# Side-chain replacements in a minibinder against a DUF6894 protein

The target was a DUF6894 domain-containing protein from Methylobacteriaceae.

Target sequence: MPHYFFDVHDGVQILDDVGQPFPDIATAKVEAMRIAAGFVCRPSHADEGGAVVIAIRDAPDSVLATVRLGFVVEC

Starting binder sequence: SRRRRRRRLLRFYFAFDGQQRAVQFETNASPEELEEVKERLREAFEELLEEVDDEEVRRLLRRMYRRFARIIEEAIAEARAA

All structures were predicted, and outcomes were computed from their interfaces rather than measured.

## Replacement by Glu8 and Phe9

Glutamate in place of binder Arg8, with phenylalanine in place of Leu9, ranked lower than the starting design, which remained the baseline. Loop residue Arg8 had rested against target Cys75, while Leu9, in the first strand, had shared a backbone hydrogen bond with target Glu74. The mutant could not be placed reliably on the target.

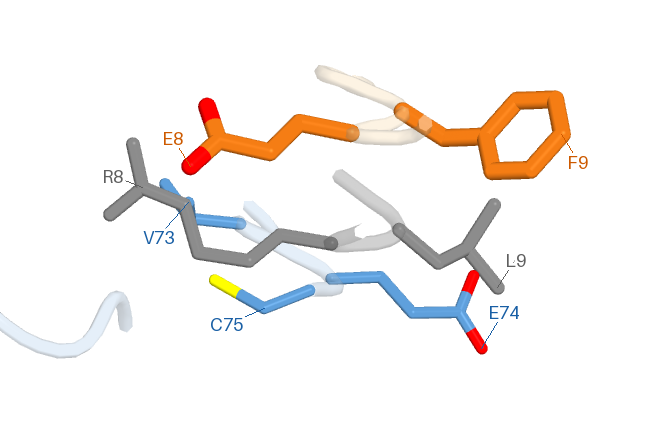
Glutamate in place of Arg8 and phenylalanine in place of Leu9, with old side chains gray, new ones orange and target Val73, Glu74 and Cys75 blue. Each close-up shows one of several predicted models, with close polar atoms joined by dashes; the text counts only contacts that most of the models share.

## Replacement by Tyr9 and Trp63

Tyrosine in place of Leu9 and tryptophan in place of Arg63 were together predicted to be damaging. Leu9 had lain against target Glu74, and Arg63, in the second helix, had grazed target Cys41. How the larger rings sat remained uncertain.

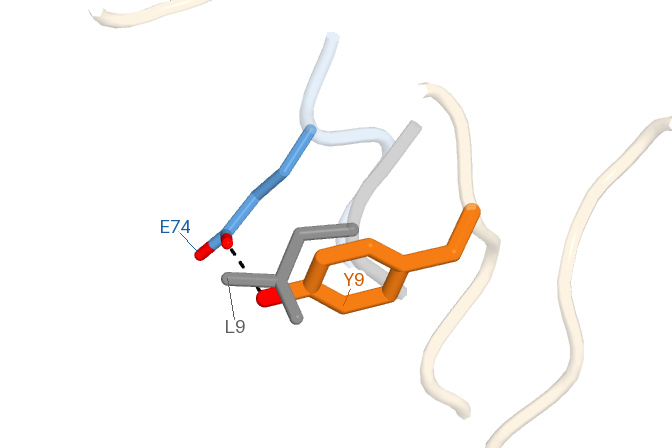
Tyrosine in place of Leu9, with target Glu74.

## Replacement by Leu11 and Glu54

With leucine in place of Arg11 and glutamate in place of Asp54, the binder ranked lower. Strand residue Arg11 had formed a salt bridge with target Glu74, and loop residue Asp54 had touched target Val30. No dependable complex emerged to show which replacement mattered.

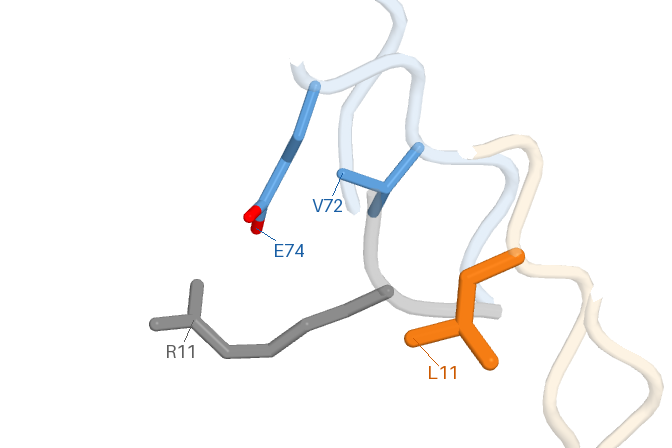
Leucine in place of Arg11, with target Val72 and Glu74.

## Replacement by His11 and Ile57

Histidine in place of Arg11, with isoleucine in place of Val57, also ranked lower. Val57, in the second helix, had nestled against target Met33 and Arg34. Isoleucine might have crowded them, but the mutant's placement was too uncertain to tell.

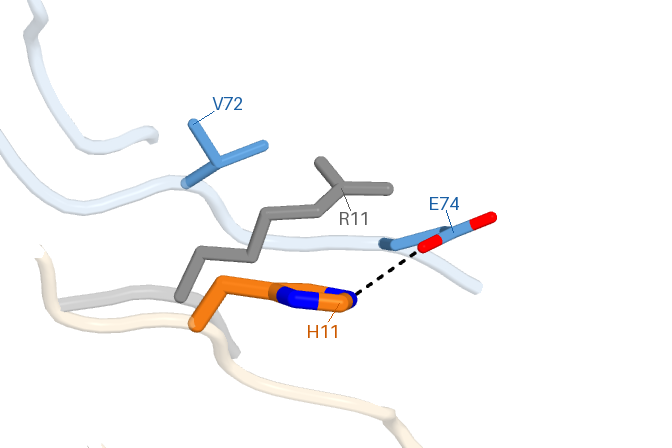
Histidine in place of Arg11, with target Val72 and Glu74.

## Replacement by Tyr56

Tyrosine in place of Glu56 was predicted to be damaging. The glutamate had made a salt bridge from the second helix to target Arg34, whereas the mutant found no convincing binding position. A long acidic side chain probably suited that arginine better than a bulky neutral ring.

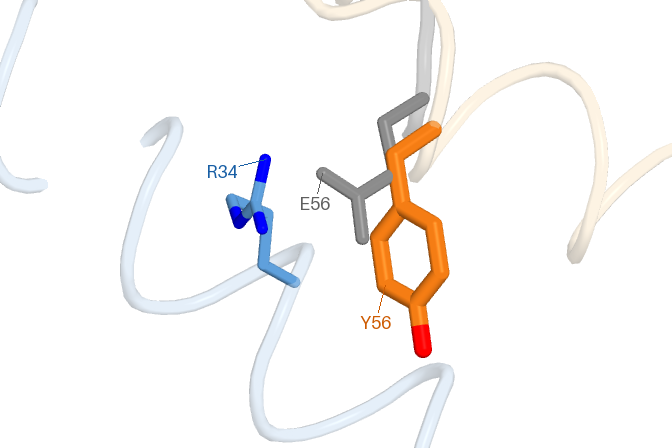
Tyrosine in place of Glu56, with target Arg34.

## Replacement by Glu15

Glutamate in place of Ala15 ranked far higher and became the baseline. This strand position kept its backbone hydrogen bond with target Arg68 and now also packed against that residue. Greater reach and complementary charge plausibly explained the gain, although contacts shifted elsewhere too, with binder Phe45 and Met64 reaching target Phe71.

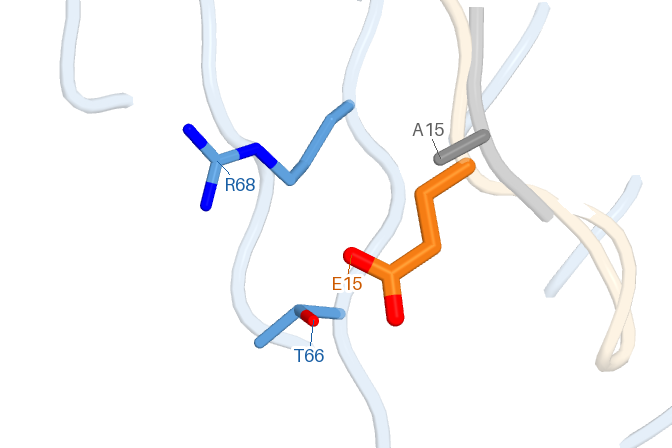
Glutamate in place of Ala15, with target Thr66 and Arg68.

## Replacement by Val10, Ile12 and Met16

Valine in place of Leu10, isoleucine in place of Phe12 and methionine in place of Phe16 were jointly predicted to be severely damaging. Along the strand, Leu10 had touched target Val73, Phe12 target Phe71, and Phe16 target Lys29, Val30, Met33 and Val67. Losing two rings may have loosened hydrophobic packing, though no reliable complex was available to check.

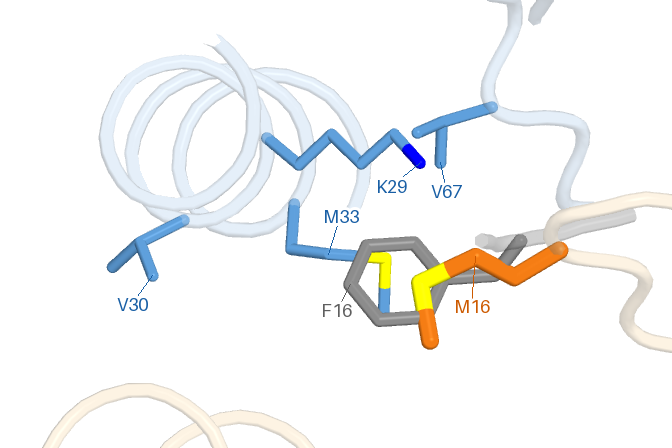
Methionine in place of Phe16, with target Lys29, Val30, Met33 and Val67.

## Replacement by Met60

Methionine in place of Leu60 was predicted to be tolerated, without gain, and was not retained. Both side chains reached target Ala37 and Cys41 from the second helix, consistent with their similar size and hydrophobicity.

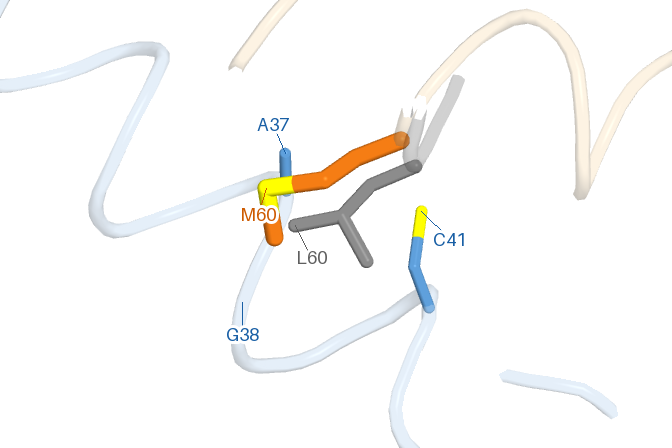
Methionine in place of Leu60, with target Ala37 and Cys41.

## Replacement by Ser11, Ile52 and Ile68

Serine in place of Arg11, with isoleucine in place of both Val52 and Phe68, was predicted to be advantageous, and all three were kept. Ser11 lost the salt bridge to target Glu74 but preserved the backbone bond to target Val72. Loop residue Ile52 settled against target Met33, which valine had only brushed. In the second helix, Ile68 kept contact with target Phe71 but left Val72 and Val73. Their separate contributions were unresolved.

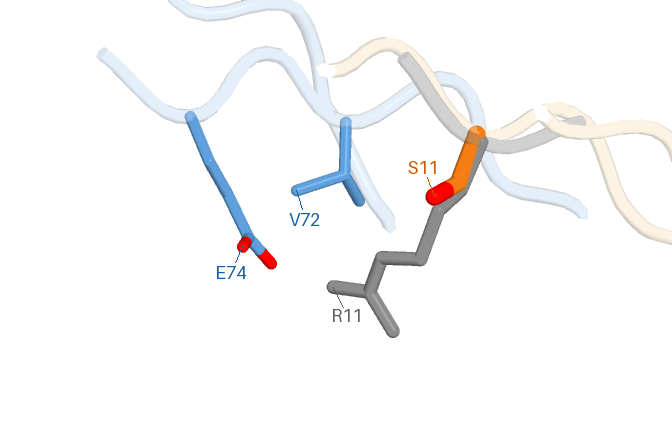
Serine in place of Arg11, with target Val72 and Glu74.

## Replacement by Val13, Asp56 and Phe65

The mutant with valine in place of Tyr13, aspartate in place of Glu56 and phenylalanine in place of Tyr65 ranked far lower. Val13 kept the strand's backbone bond to target Gly70 and added contact with target Arg68. Binder position 65 made no consistent target contact either way. The shorter Asp56 lost both packing and the salt bridge with target Arg34, a possible cause that was not isolated.

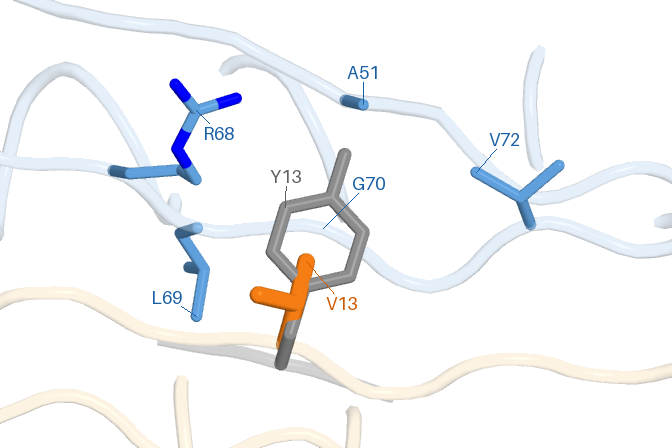
Valine in place of Tyr13, with target Arg68 and Gly70.

## Replacement by Ala3 and Ile64

Alanine in place of Arg3, with isoleucine in place of Met64, ranked higher and set a new baseline. Neither loop residue at position 3 engaged the target steadily. In the second helix, Met64 had touched target Val40, Leu69 and Phe71, whereas Ile64 met target Ala37, Val40 and Cys41. The branched side chain may have fitted the target helix better.

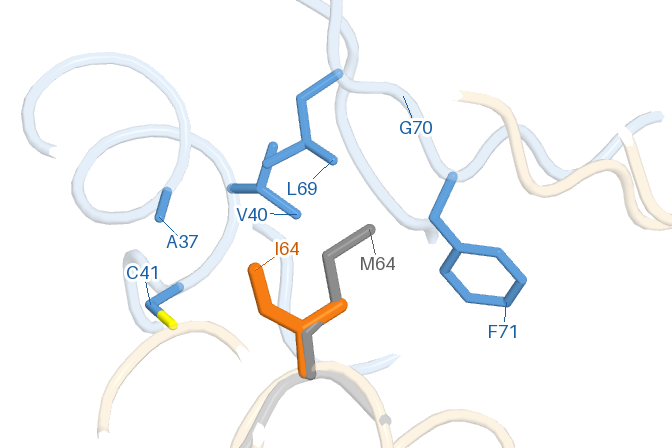
Isoleucine in place of Met64, with target Ala37, Val40, Cys41, Leu69 and Phe71.

## Replacement by Tyr8, Met9 and Tyr12

Tyrosine in place of both Arg8 and Phe12, with methionine in place of Leu9, was predicted to be highly damaging. Tyr8 lost target Cys75, Met9 lost packing and the backbone bond with target Glu74, and Tyr12 scarcely reached target Leu69. These losses suggested fraying at the end of the paired strands.

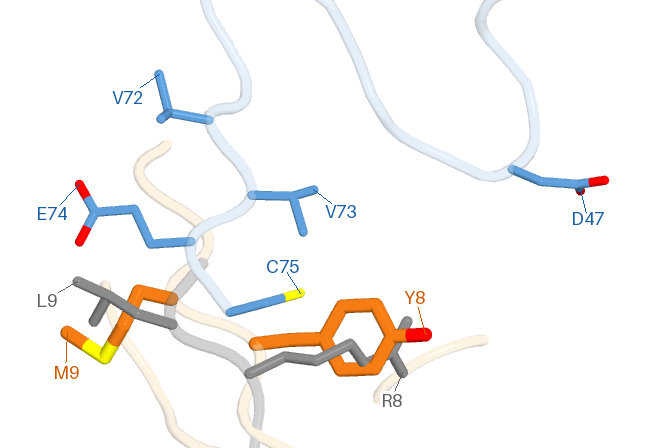
Tyrosine in place of Arg8 and methionine in place of Leu9, with target Val72 through Cys75.

## Replacement by Phe68

Restoring phenylalanine in place of Ile68 ranked lower. Both residues touched target Phe71, so the contacts did not explain the difference, but the reversal suggested that Ile68 had contributed to the earlier gain.

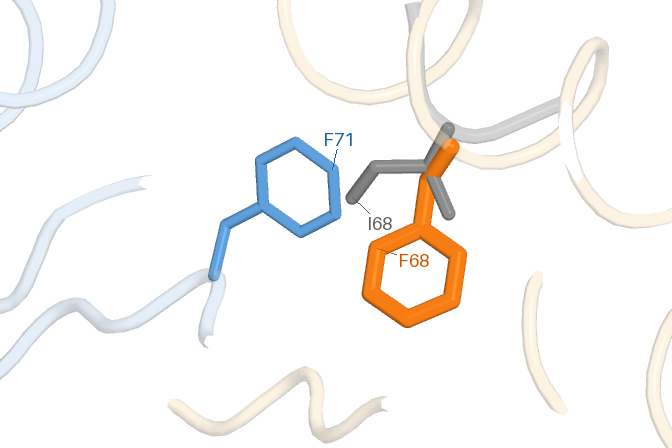
Phenylalanine in place of Ile68, with target Phe71.

## Replacement by Leu63

Leucine in place of Arg63 ranked about level with the baseline, which was kept. Packing against target Cys41 dwindled to a glancing touch, suggesting that this contact contributed little.

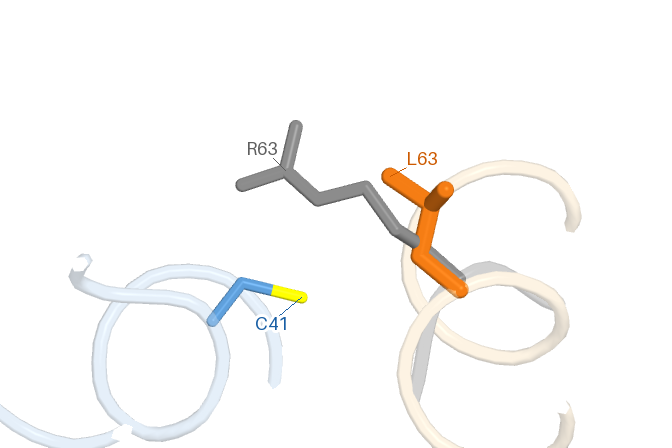
Leucine in place of Arg63, with target Cys41.

## Replacement by Phe10, Arg52 and Ser56

With phenylalanine in place of Leu10, arginine in place of Ile52 and serine in place of Glu56, the binder ranked much lower. Leu10 had contacted target Phe71 and Val73, Ile52 target Met33, and Glu56 target Arg34. Added bulk, charge at a hydrophobic site or the missing acid could each have contributed, but the mutant's placement was unresolved.

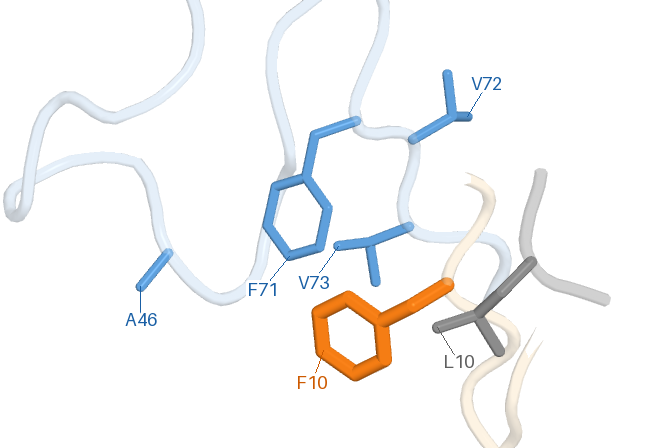
Phenylalanine in place of Leu10, with target Phe71 and Val73.

## Replacement by Val10, Arg11 and Lys60

Valine in place of Leu10, arginine in place of Ser11 and lysine in place of Leu60 were predicted to be tolerated together, leaving the baseline unchanged. Val10 still touched target Phe71 and Val73, and Arg11 regained the salt bridge to target Glu74. Lys60 kept target Ala37 but lost Cys41, so gains and losses may have cancelled.

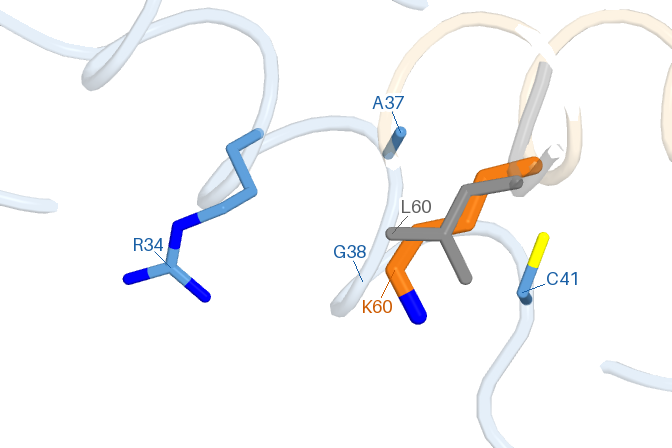
Lysine in place of Leu60, with target Ala37 and Cys41.

## Replacement by Glu8, Val10 and Ala67

Rank was essentially unchanged by glutamate in place of Arg8, valine in place of Leu10 and alanine in place of Arg67, and none was retained. Glu8 kept target Val73 but lost Cys75, while Val10 preserved leucine's contacts. In the second helix, Ala67 traded hydrogen bonds to the backbone of target Val40 and Cys41 for possibly compensating contact with target Phe71.

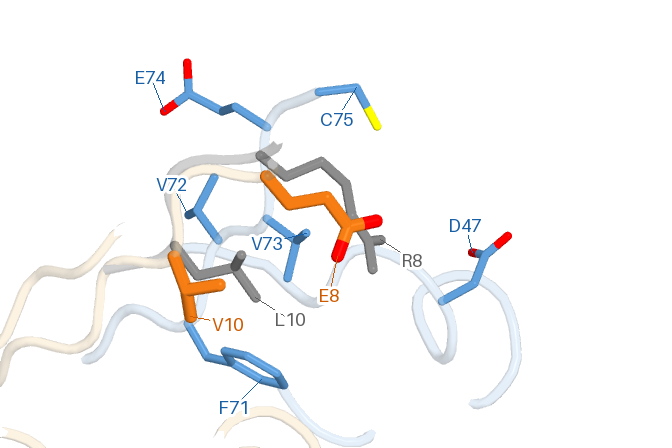
Glutamate in place of Arg8 and valine in place of Leu10, with target Phe71, Val73 and Cys75.

## Replacement by Asp15

Aspartate in place of Glu15 was predicted to be neutral and was not adopted. It kept the backbone bond and packing with target Arg68 but lacked the salt bridge that glutamate made in this baseline, so that bridge appeared dispensable.

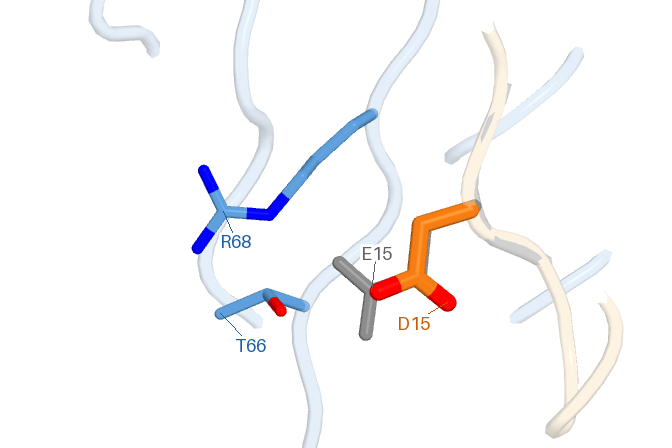
Aspartate in place of Glu15, with target Thr66 and Arg68.

## Combined replacements

The best design ranked far higher than the start and had a confidently predicted interface. It carried alanine in place of Arg3, serine in place of Arg11, glutamate in place of Ala15, and isoleucine in place of Val52, Met64 and Phe68.

Final binder sequence: SRARRRRRLLSFYFEFDGQQRAVQFETNASPEELEEVKERLREAFEELLEEIDDEEVRRLLRRIYRRIARIIEEAIAEARAA

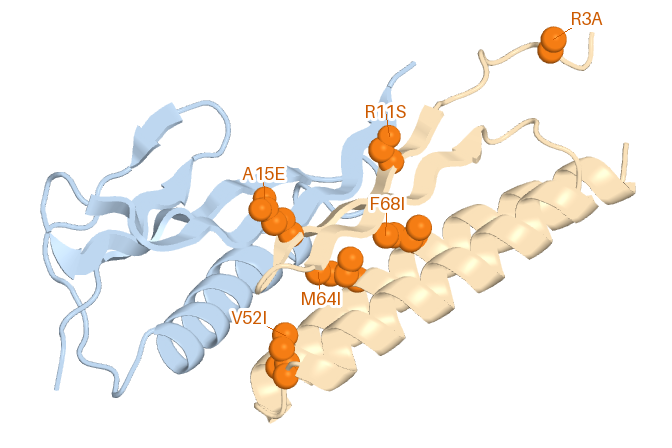
The final complex, with the target pale blue, the binder pale orange and side chains that differ from the start as orange spheres.

The predictions favored a binder strand whose positions 9, 11, 13 and 15 paired through the backbone with target Glu74, Val72, Gly70 and Arg68. An acidic residue at binder position 15 gave the clearest gain, with either length serving, while position 11 needed no salt bridge.

They also favored hydrophobic cover: binder Phe16, Ile52 and Val57 around target Met33, binder Ile64 against the target helix, and isoleucine rather than phenylalanine at binder position 68 against target Phe71. Leucine or valine suited binder position 10, leucine or methionine suited 60, and glutamate was preferred at 56, facing target Arg34.

The predictions argued against tyrosine at binder position 56. Every mutant replacing binder Leu9, Phe12 or Phe16 also ranked lower, although those replacements were never tested alone.